# A minibinder against aldose 1-epimerase

The target is aldose 1-epimerase from Elstera: MAVTNEDIRPFPAGMGLHPFFPKTGATLTTYAPTFWKGDETKLPLLEMPVPPVWDFAGGRVMAEVEVDNCFAGWSRRAIIRWRDKGLSLTMTADPVFGTIVVFSPQGQDFFCVEPVTHLNNGINLRAAGVAQTGVVDLLPGQSLSGAVHFAVEED

The starting binder is: LLEKLRPIVELEPDGDGEPDVEVEIRNLNDPDDPDDPDDPDSGSRVRVRVRAPKGKSVYIPLDDIPLEPGAVIEIKVTVEV

Computed backbone of the complex, before any changes:
């Protein structure tokens, strides 16, 4: 059976998780070499090396950082420690989750570590010519799938 | 510890599809999980399925998942057209 392209269009998709964690006493350890600088206006987003203020590789006290950015080339592993509770959480993600969003708003008691498959605003970025957005084109019967694990340990 | 889990489906504005989004939550330390092939929703497993509206992102608020020491929670997200 032949199918013409005029009747079937790819479905662009991205997915992820948006977990919320207590900020009080928390440190975050993870790694990504770059982040995407941009805003919600029509200005293009730029991929840039991670500045020291957002370098989580050595661990950051989350109450001391303000961040709301997506980071590319993510290691797909993050460790959150609450030393006052004697607990740690290790988050690991399947290869499809190549981007991580870290959101730690000033003055709030939570932060988020969000494994996602795609860049924020990825469909519009792709239309603007960005080559690697993580957006996946699905034809009927195709799927985008991936798992994230959360493991909790006592110190 | 884990308050909200939201699958995110980014939609092209002129797309024709209404994808299915499935979220499966497993507690991998539950010894009952591998023992019930006839009930995929048995005690260690929760599935949530929604149909994404055309042209809109989907957010699936999940119940808080209490994380005790030794817990290993797997959350699998599937988007299908």

Every structure and binding outcome here comes from computation rather than experiment.

## The N-terminal loop and the C-terminal strand

We begin with K4R/K76Y, and predicted affinity falls sharply. In the parent sequence, binder Lys4 grazes target Phe20, while Lys76 rests against target Ala147. The mutant cannot be placed reliably on the target, so we cannot tell which change is responsible.

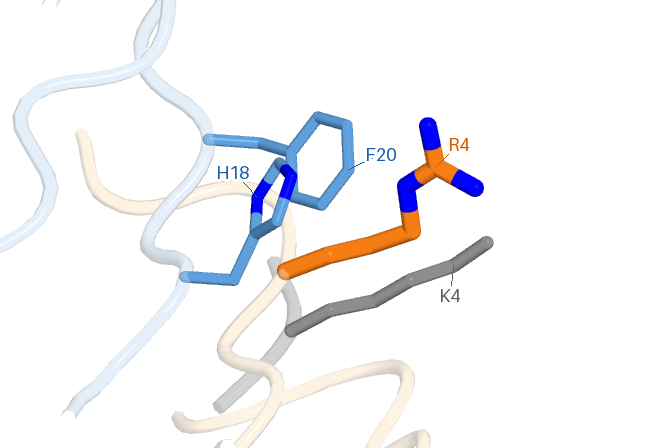
K4R near target His18 and Phe20, with the old side chain in gray, the new one in orange and target residues in blue. In every panel, a dashed line is a polar contact in that particular model; a bond that most other predictions lack is treated as absent in the text.

With P69Y/V81F, the modelled interface deteriorates badly. Binder Pro69 lies against target Leu87 and Glu154, contacts that tyrosine gives up. Binder Val81 nestles among target Phe11, Leu138 and Pro140, with backbone hydrogen bonds to Gly141 and Gln142. Phenylalanine instead meets target Asp7 and Phe11, and the binder shifts. The rings may be too bulky for these sites.

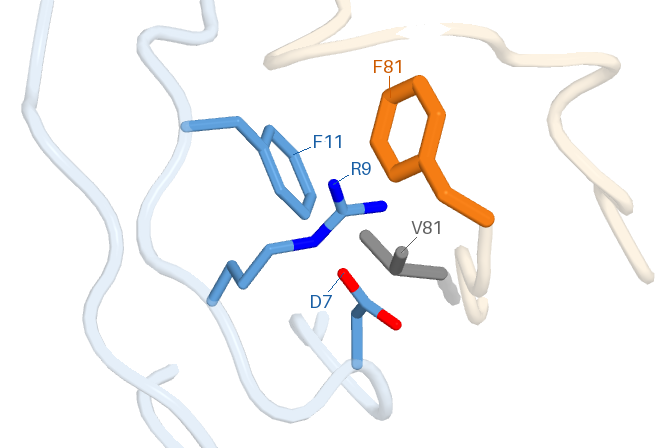
V81F near target Asp7, Arg9 and Phe11, with the old binder laid onto the new pose.

V9A/E68M also brings a large fall in predicted affinity, leaving no dependable placement. Binder Val9 has no consistent target contact and Glu68 only brushes target Val152, so the contacts do not explain this result.

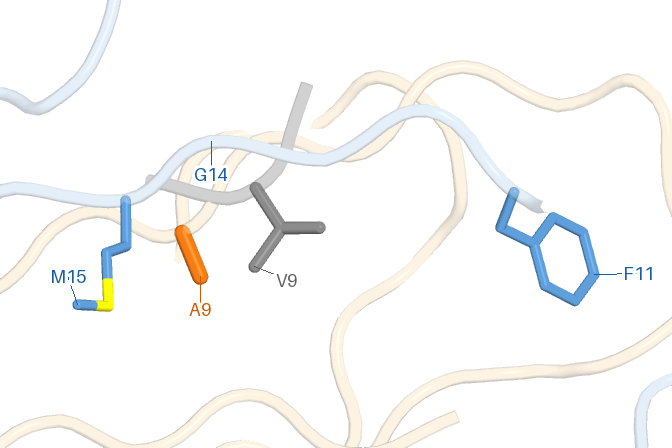
V9A near target Phe11, Gly14 and Met15.

Next is A71Y/V79Y, where the modelled interface deteriorates severely and the binder's position becomes uncertain. Binder Ala71 and Val79 make backbone hydrogen bonds to target Val152 and Leu144, respectively, and Val79 also touches target Met15. Tyrosine could crowd the pairing of the two strands.

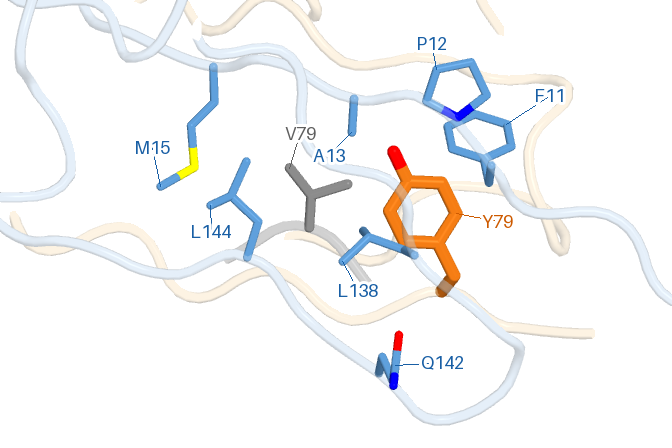
V79Y near target Phe11, Met15, Leu138 and Leu144, with the mutant laid onto the earlier pose.

For P69I/V79K, predicted affinity drops steeply. Binder Ile69 keeps proline's partners. Lys79 retains the backbone bond to target Leu144 but loses Met15. Together with the tyrosine result, this suggests that position 79 suits a compact hydrophobic side chain, though neither change is tested alone.

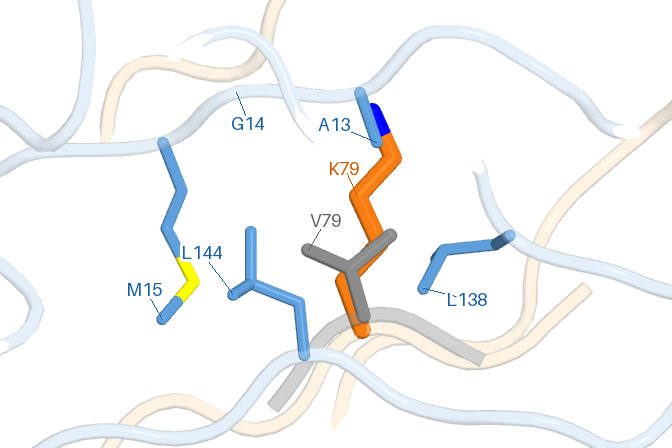
V79K near target Met15, Leu138 and Leu144.

L2I/E80L makes predicted affinity fall a long way. Binder Leu2 originally contacts target Phe21, and Glu80 contacts target Ser143. The mutant has no trustworthy arrangement to inspect, and the cause stays open.

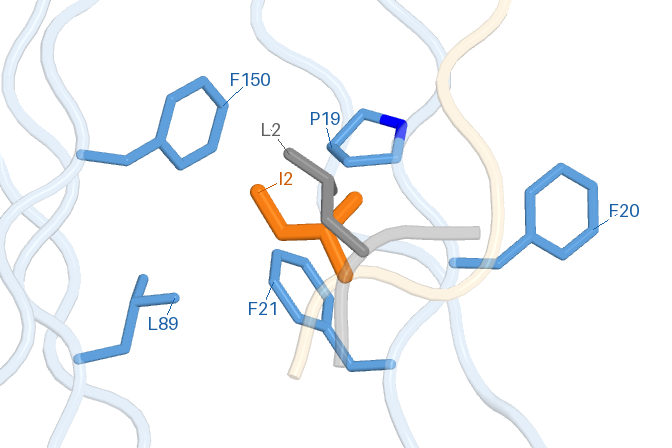
L2I near target Pro19, Phe20 and Phe21.

## Around target Phe11 and Pro12

With L1M/P19L, the modelled interface improves. Binder Met1 gives up leucine's contact with target Trp82, while Leu19 touches target Phe11, as proline did. Elsewhere, binder Glu3, Leu67 and Val72 gain target Pro22, Leu89 and Ala151, respectively, although Leu2 loses Phe21 and Val81 loses its bond to Gln142. Leucine, which restores a backbone NH, may suit the binder's second strand better than proline, but the credit belongs to the pair. This mutant becomes the parent sequence.

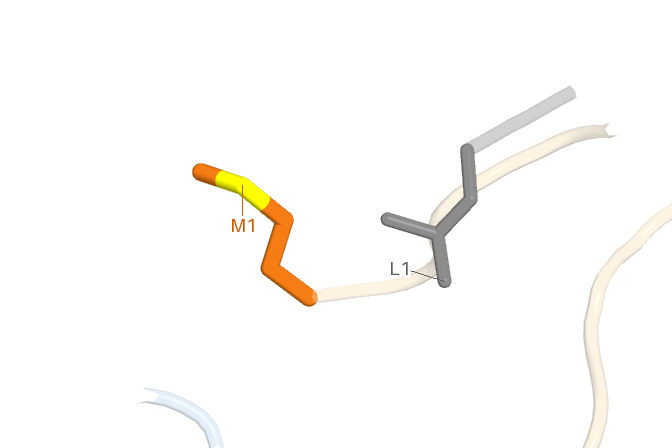
L1M, with the old binder laid onto the new pose and no target residue close enough to draw.

D14E/T78R leaves predicted affinity about level. Like aspartate, binder Glu14 bonds to the backbone of target Pro12 and touches Pro12 and Ile123. Binder Arg78 trades threonine's hydrogen bond to target Ser145 for contact with Ser143 and Ser145, so that bond seems dispensable. The parent sequence stays.

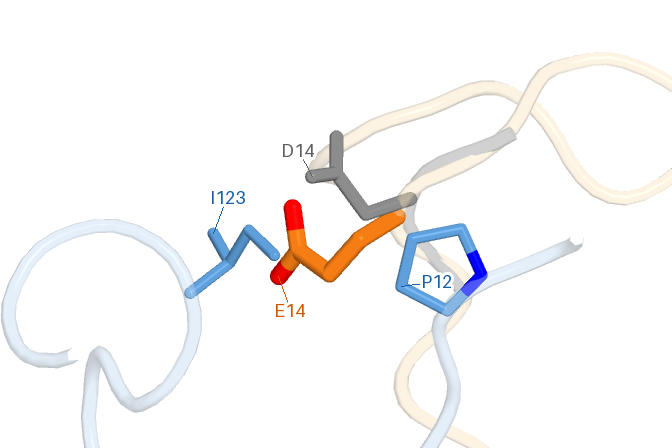
D14E beside target Pro12 and Ile123.

## Along target Phe150 and His18

S57R/I73V makes little difference to the modelled interface and is set aside. Binder position 57 goes from no stable contact to skimming target Asn120. The shorter Val73 loses isoleucine's side-chain contact with target Phe150 but keeps the backbone bond, which may be enough.

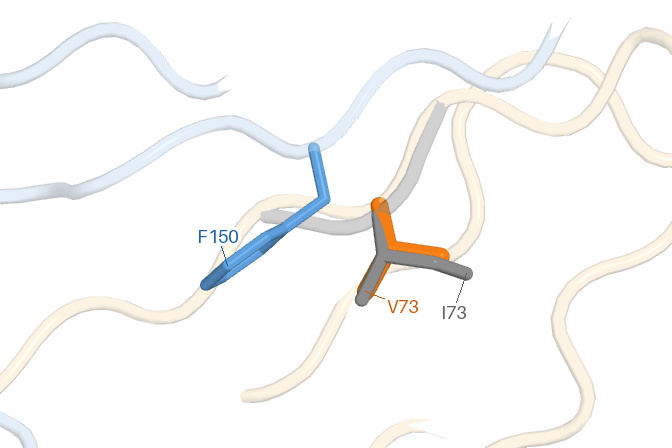
I73V beside target Phe150.

Under I8G/L28P, predicted affinity plunges. Binder Ile8 bonds to the backbone of target His18 and leans on Phe20, whereas Leu28 hardly reaches target His149. No credible complex emerges. Glycine may loosen the binder's first strand, or proline may distort its fold.

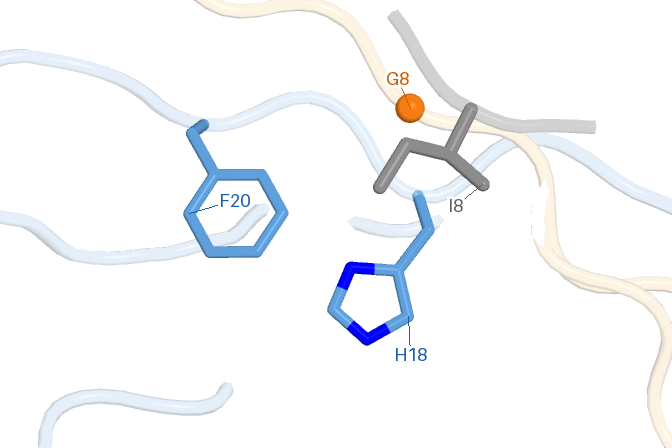
I8G near target His18 and Phe20, with the mutant laid onto the earlier pose.

For I8Y/E74L, predicted affinity holds roughly steady, and we keep the parent sequence. Binder Tyr8 touches target His18 but loses the backbone bond and the Phe20 contact. Binder Leu74 still lies against target Ala147 and His149, without glutamate's hydrogen bond to His149. Neither bond appears essential.

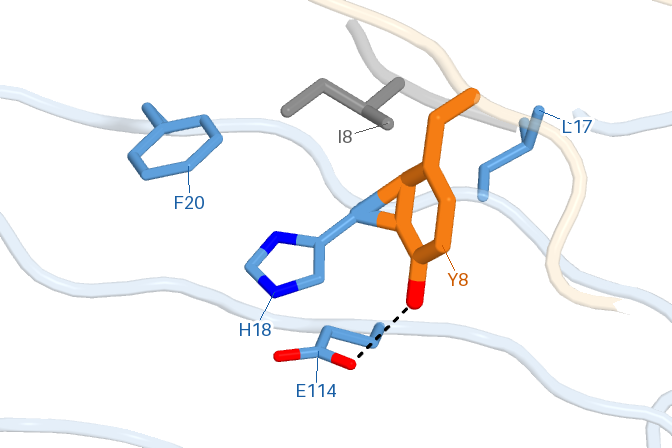
I8Y near target Leu17, His18, Phe20 and Glu114.

The modelled interface is about as good with L67W/V72T, which is not carried forward. Binder Trp67 exchanges leucine's partners, target Leu89 and Val152, for Phe150, while Thr72 loosens valine's contact with target Ala151. One hydrophobic contact may be standing in for others.

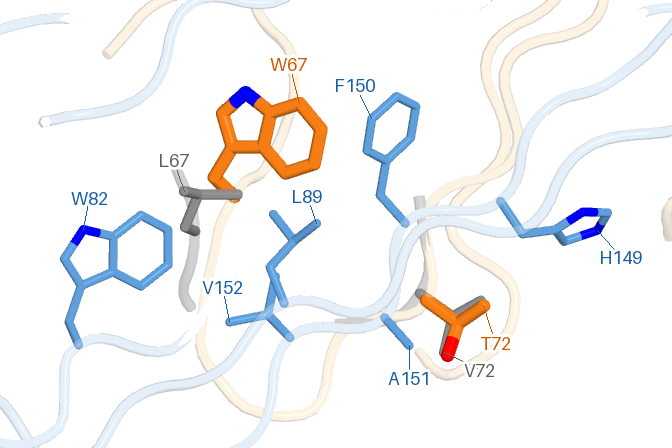
L67W and V72T near target Trp82, Leu89, Phe150, Ala151 and Val152.

## The loops and the edges of the strands

G15D/E80V barely moves predicted affinity, so the parent sequence remains. Binder Gly15 only skims target Phe11 and Pro12; aspartate settles against Phe11 and forms a salt bridge with target Arg9. Binder Val80 keeps glutamate's contacts with target Gly141 and Ser143. The added charge pair brings no evident benefit, perhaps because water competes for it.

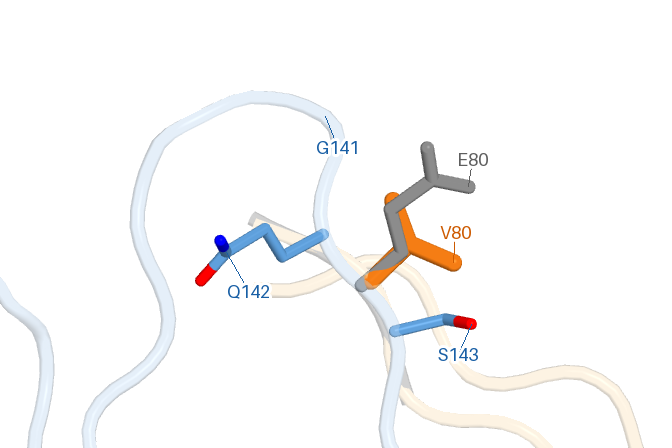
E80V beside target Gly141, Gln142 and Ser143.

L5I/R6A likewise leaves the modelled interface comparable and is dropped. Binder Leu5 contacts target Pro19, Phe21 and Phe150, of which isoleucine keeps only Phe150. Binder Ala6 loses arginine's backbone bond and close contact with target Phe20. The contacts do not explain why these losses cost so little.

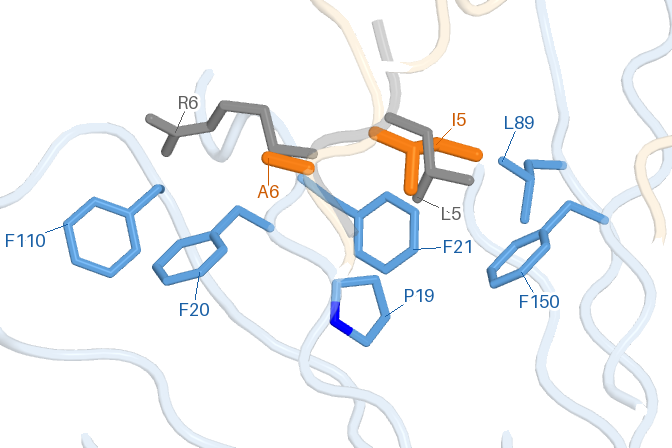
L5I and R6A near target Pro19, Phe20, Phe21 and Phe150.

With I8E/D14N, predicted affinity rises. Binder Glu8 keeps the backbone bond to target His18 and the contact with Phe20, and now lies against His18 too. Asn14 preserves aspartate's contacts while removing a negative charge, and binder Leu67 gains target Trp82. Glutamate's long, polar side chain may suit the histidine, though either change could be responsible. This is the new parent sequence.

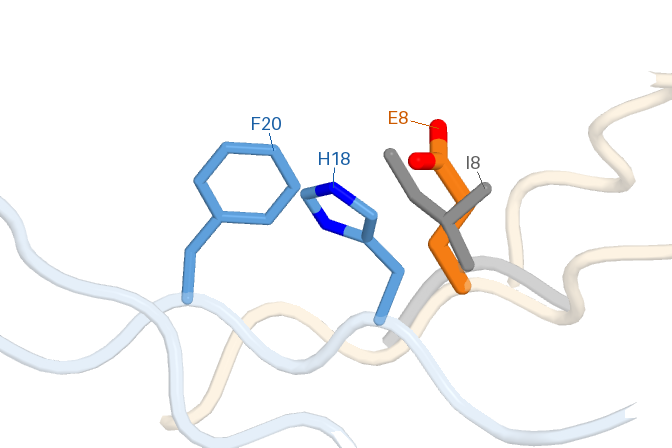
I8E beside target His18 and Phe20.

N29D/A71E sends predicted affinity far down, with no reliable placement. Binder Asn29 has no lasting target contact, while Ala71 pairs with the backbone of target Val152. Both tyrosine and glutamate at position 71 accompany large losses, hinting that space is limited.

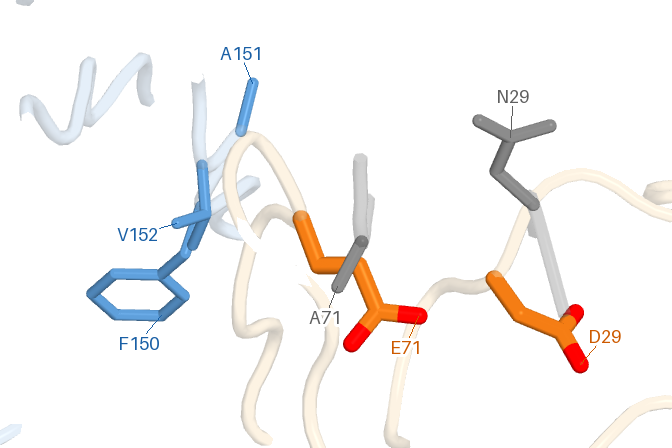
A71E and N29D, with target Phe150, Ala151 and Val152 drawn and the mutant laid onto the earlier pose.

The modelled interface deteriorates greatly with R6W/E10P. Binder Trp6 bonds to the backbone of target His18 instead of Phe20. Binder Pro10 touches target Met15 and His118, but it has no backbone NH and loses glutamate's bond to Gly16. Disrupted strand pairing plausibly outweighs removing a negative charge near target Glu114.

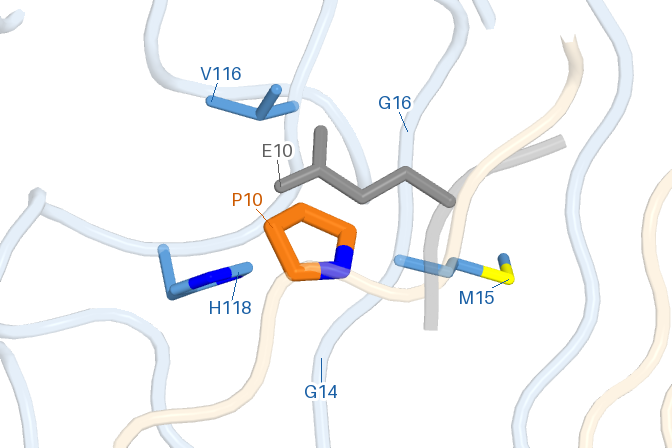
E10P near target Met15, Gly16 and His118, with the old binder laid onto the new pose.

## The hydrophobic contacts at target Phe11 and Phe150

For L19I/I73E, predicted affinity falls heavily, and the binder's placement is unresolved. In the parent sequence, Leu19 touches target Phe11 and Ile73 touches target Phe150. Since valine is tolerated at position 73, a charge beside that ring is a likely culprit, although L19I may contribute.

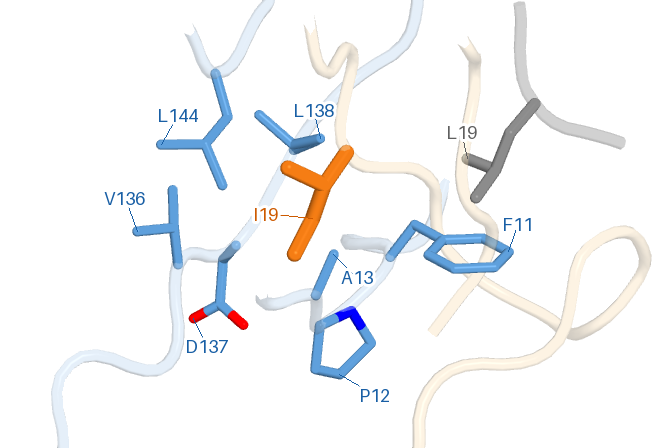
L19I near target Phe11, Pro12 and Leu138, with the mutant laid onto the earlier pose.

L5G/K76R causes a large deterioration in the modelled interface. Binder Gly5 abandons leucine's hydrophobic contacts and merely grazes target Phe20. The binder shifts, and its Glu3 loses a salt bridge to target Lys85. Binder Arg76 keeps target Ala147 and adds a salt bridge to Asp94, apparently without compensating. Given that isoleucine is tolerated, position 5 probably needs hydrophobic bulk.

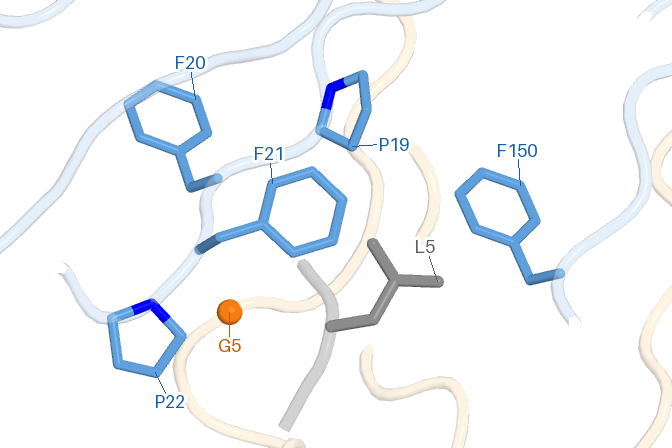
L5G near target Pro19, Phe20, Phe21 and Phe150.

## What this target wants

The best design carries L1M/I8E/D14N/P19L, with a confidently modelled interface and predicted affinity far above the start: MLEKLRPEVELEPNGDGELDVEVEIRNLNDPDDPDDPDDPDSGSRVRVRVRAPKGKSVYIPLDDIPLEPGAVIEIKVTVEV

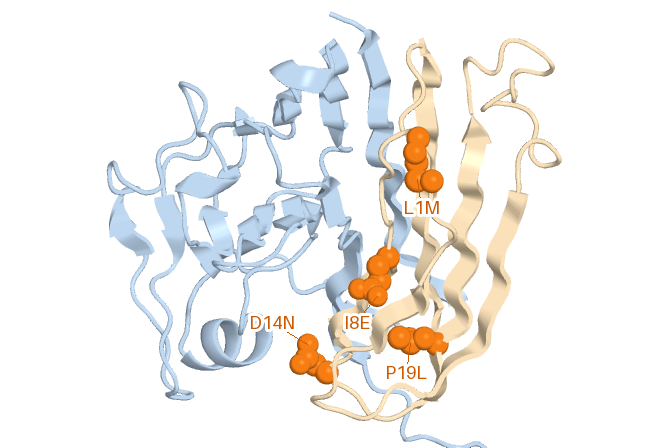
The final complex, with the target in pale blue, the binder in pale orange and side chains that differ from the start as orange spheres.

The predictions favor a binder that pairs backbones along two stretches of the target. Binder residues 70 to 79 run along target Val152 to Leu144, and residues 6 to 14 run along target Phe20 to Pro12.

Around this pairing, they favor modest hydrophobic side chains: leucine or isoleucine at binder position 5 and isoleucine or valine at 73, near target Phe150, and valine at 79 against Met15. The best design also has Ile75 against target Leu17 and Phe150, Val77 against Met15, and Leu19 and Val81 against Phe11. Its polar residues include Glu8 beside target His18 and Asn14 beside Pro12, while binder positions 74, 78 and 80 appear more permissive.

Because changes come in pairs, the warnings are inferences. The predictions disfavor large rings at binder positions 71, 79 and 81, charges at 71, 73 and 79, glycine at 5 or 8, and proline at 10. They give no sign that an extra salt bridge can replace strand pairing and a close hydrophobic fit.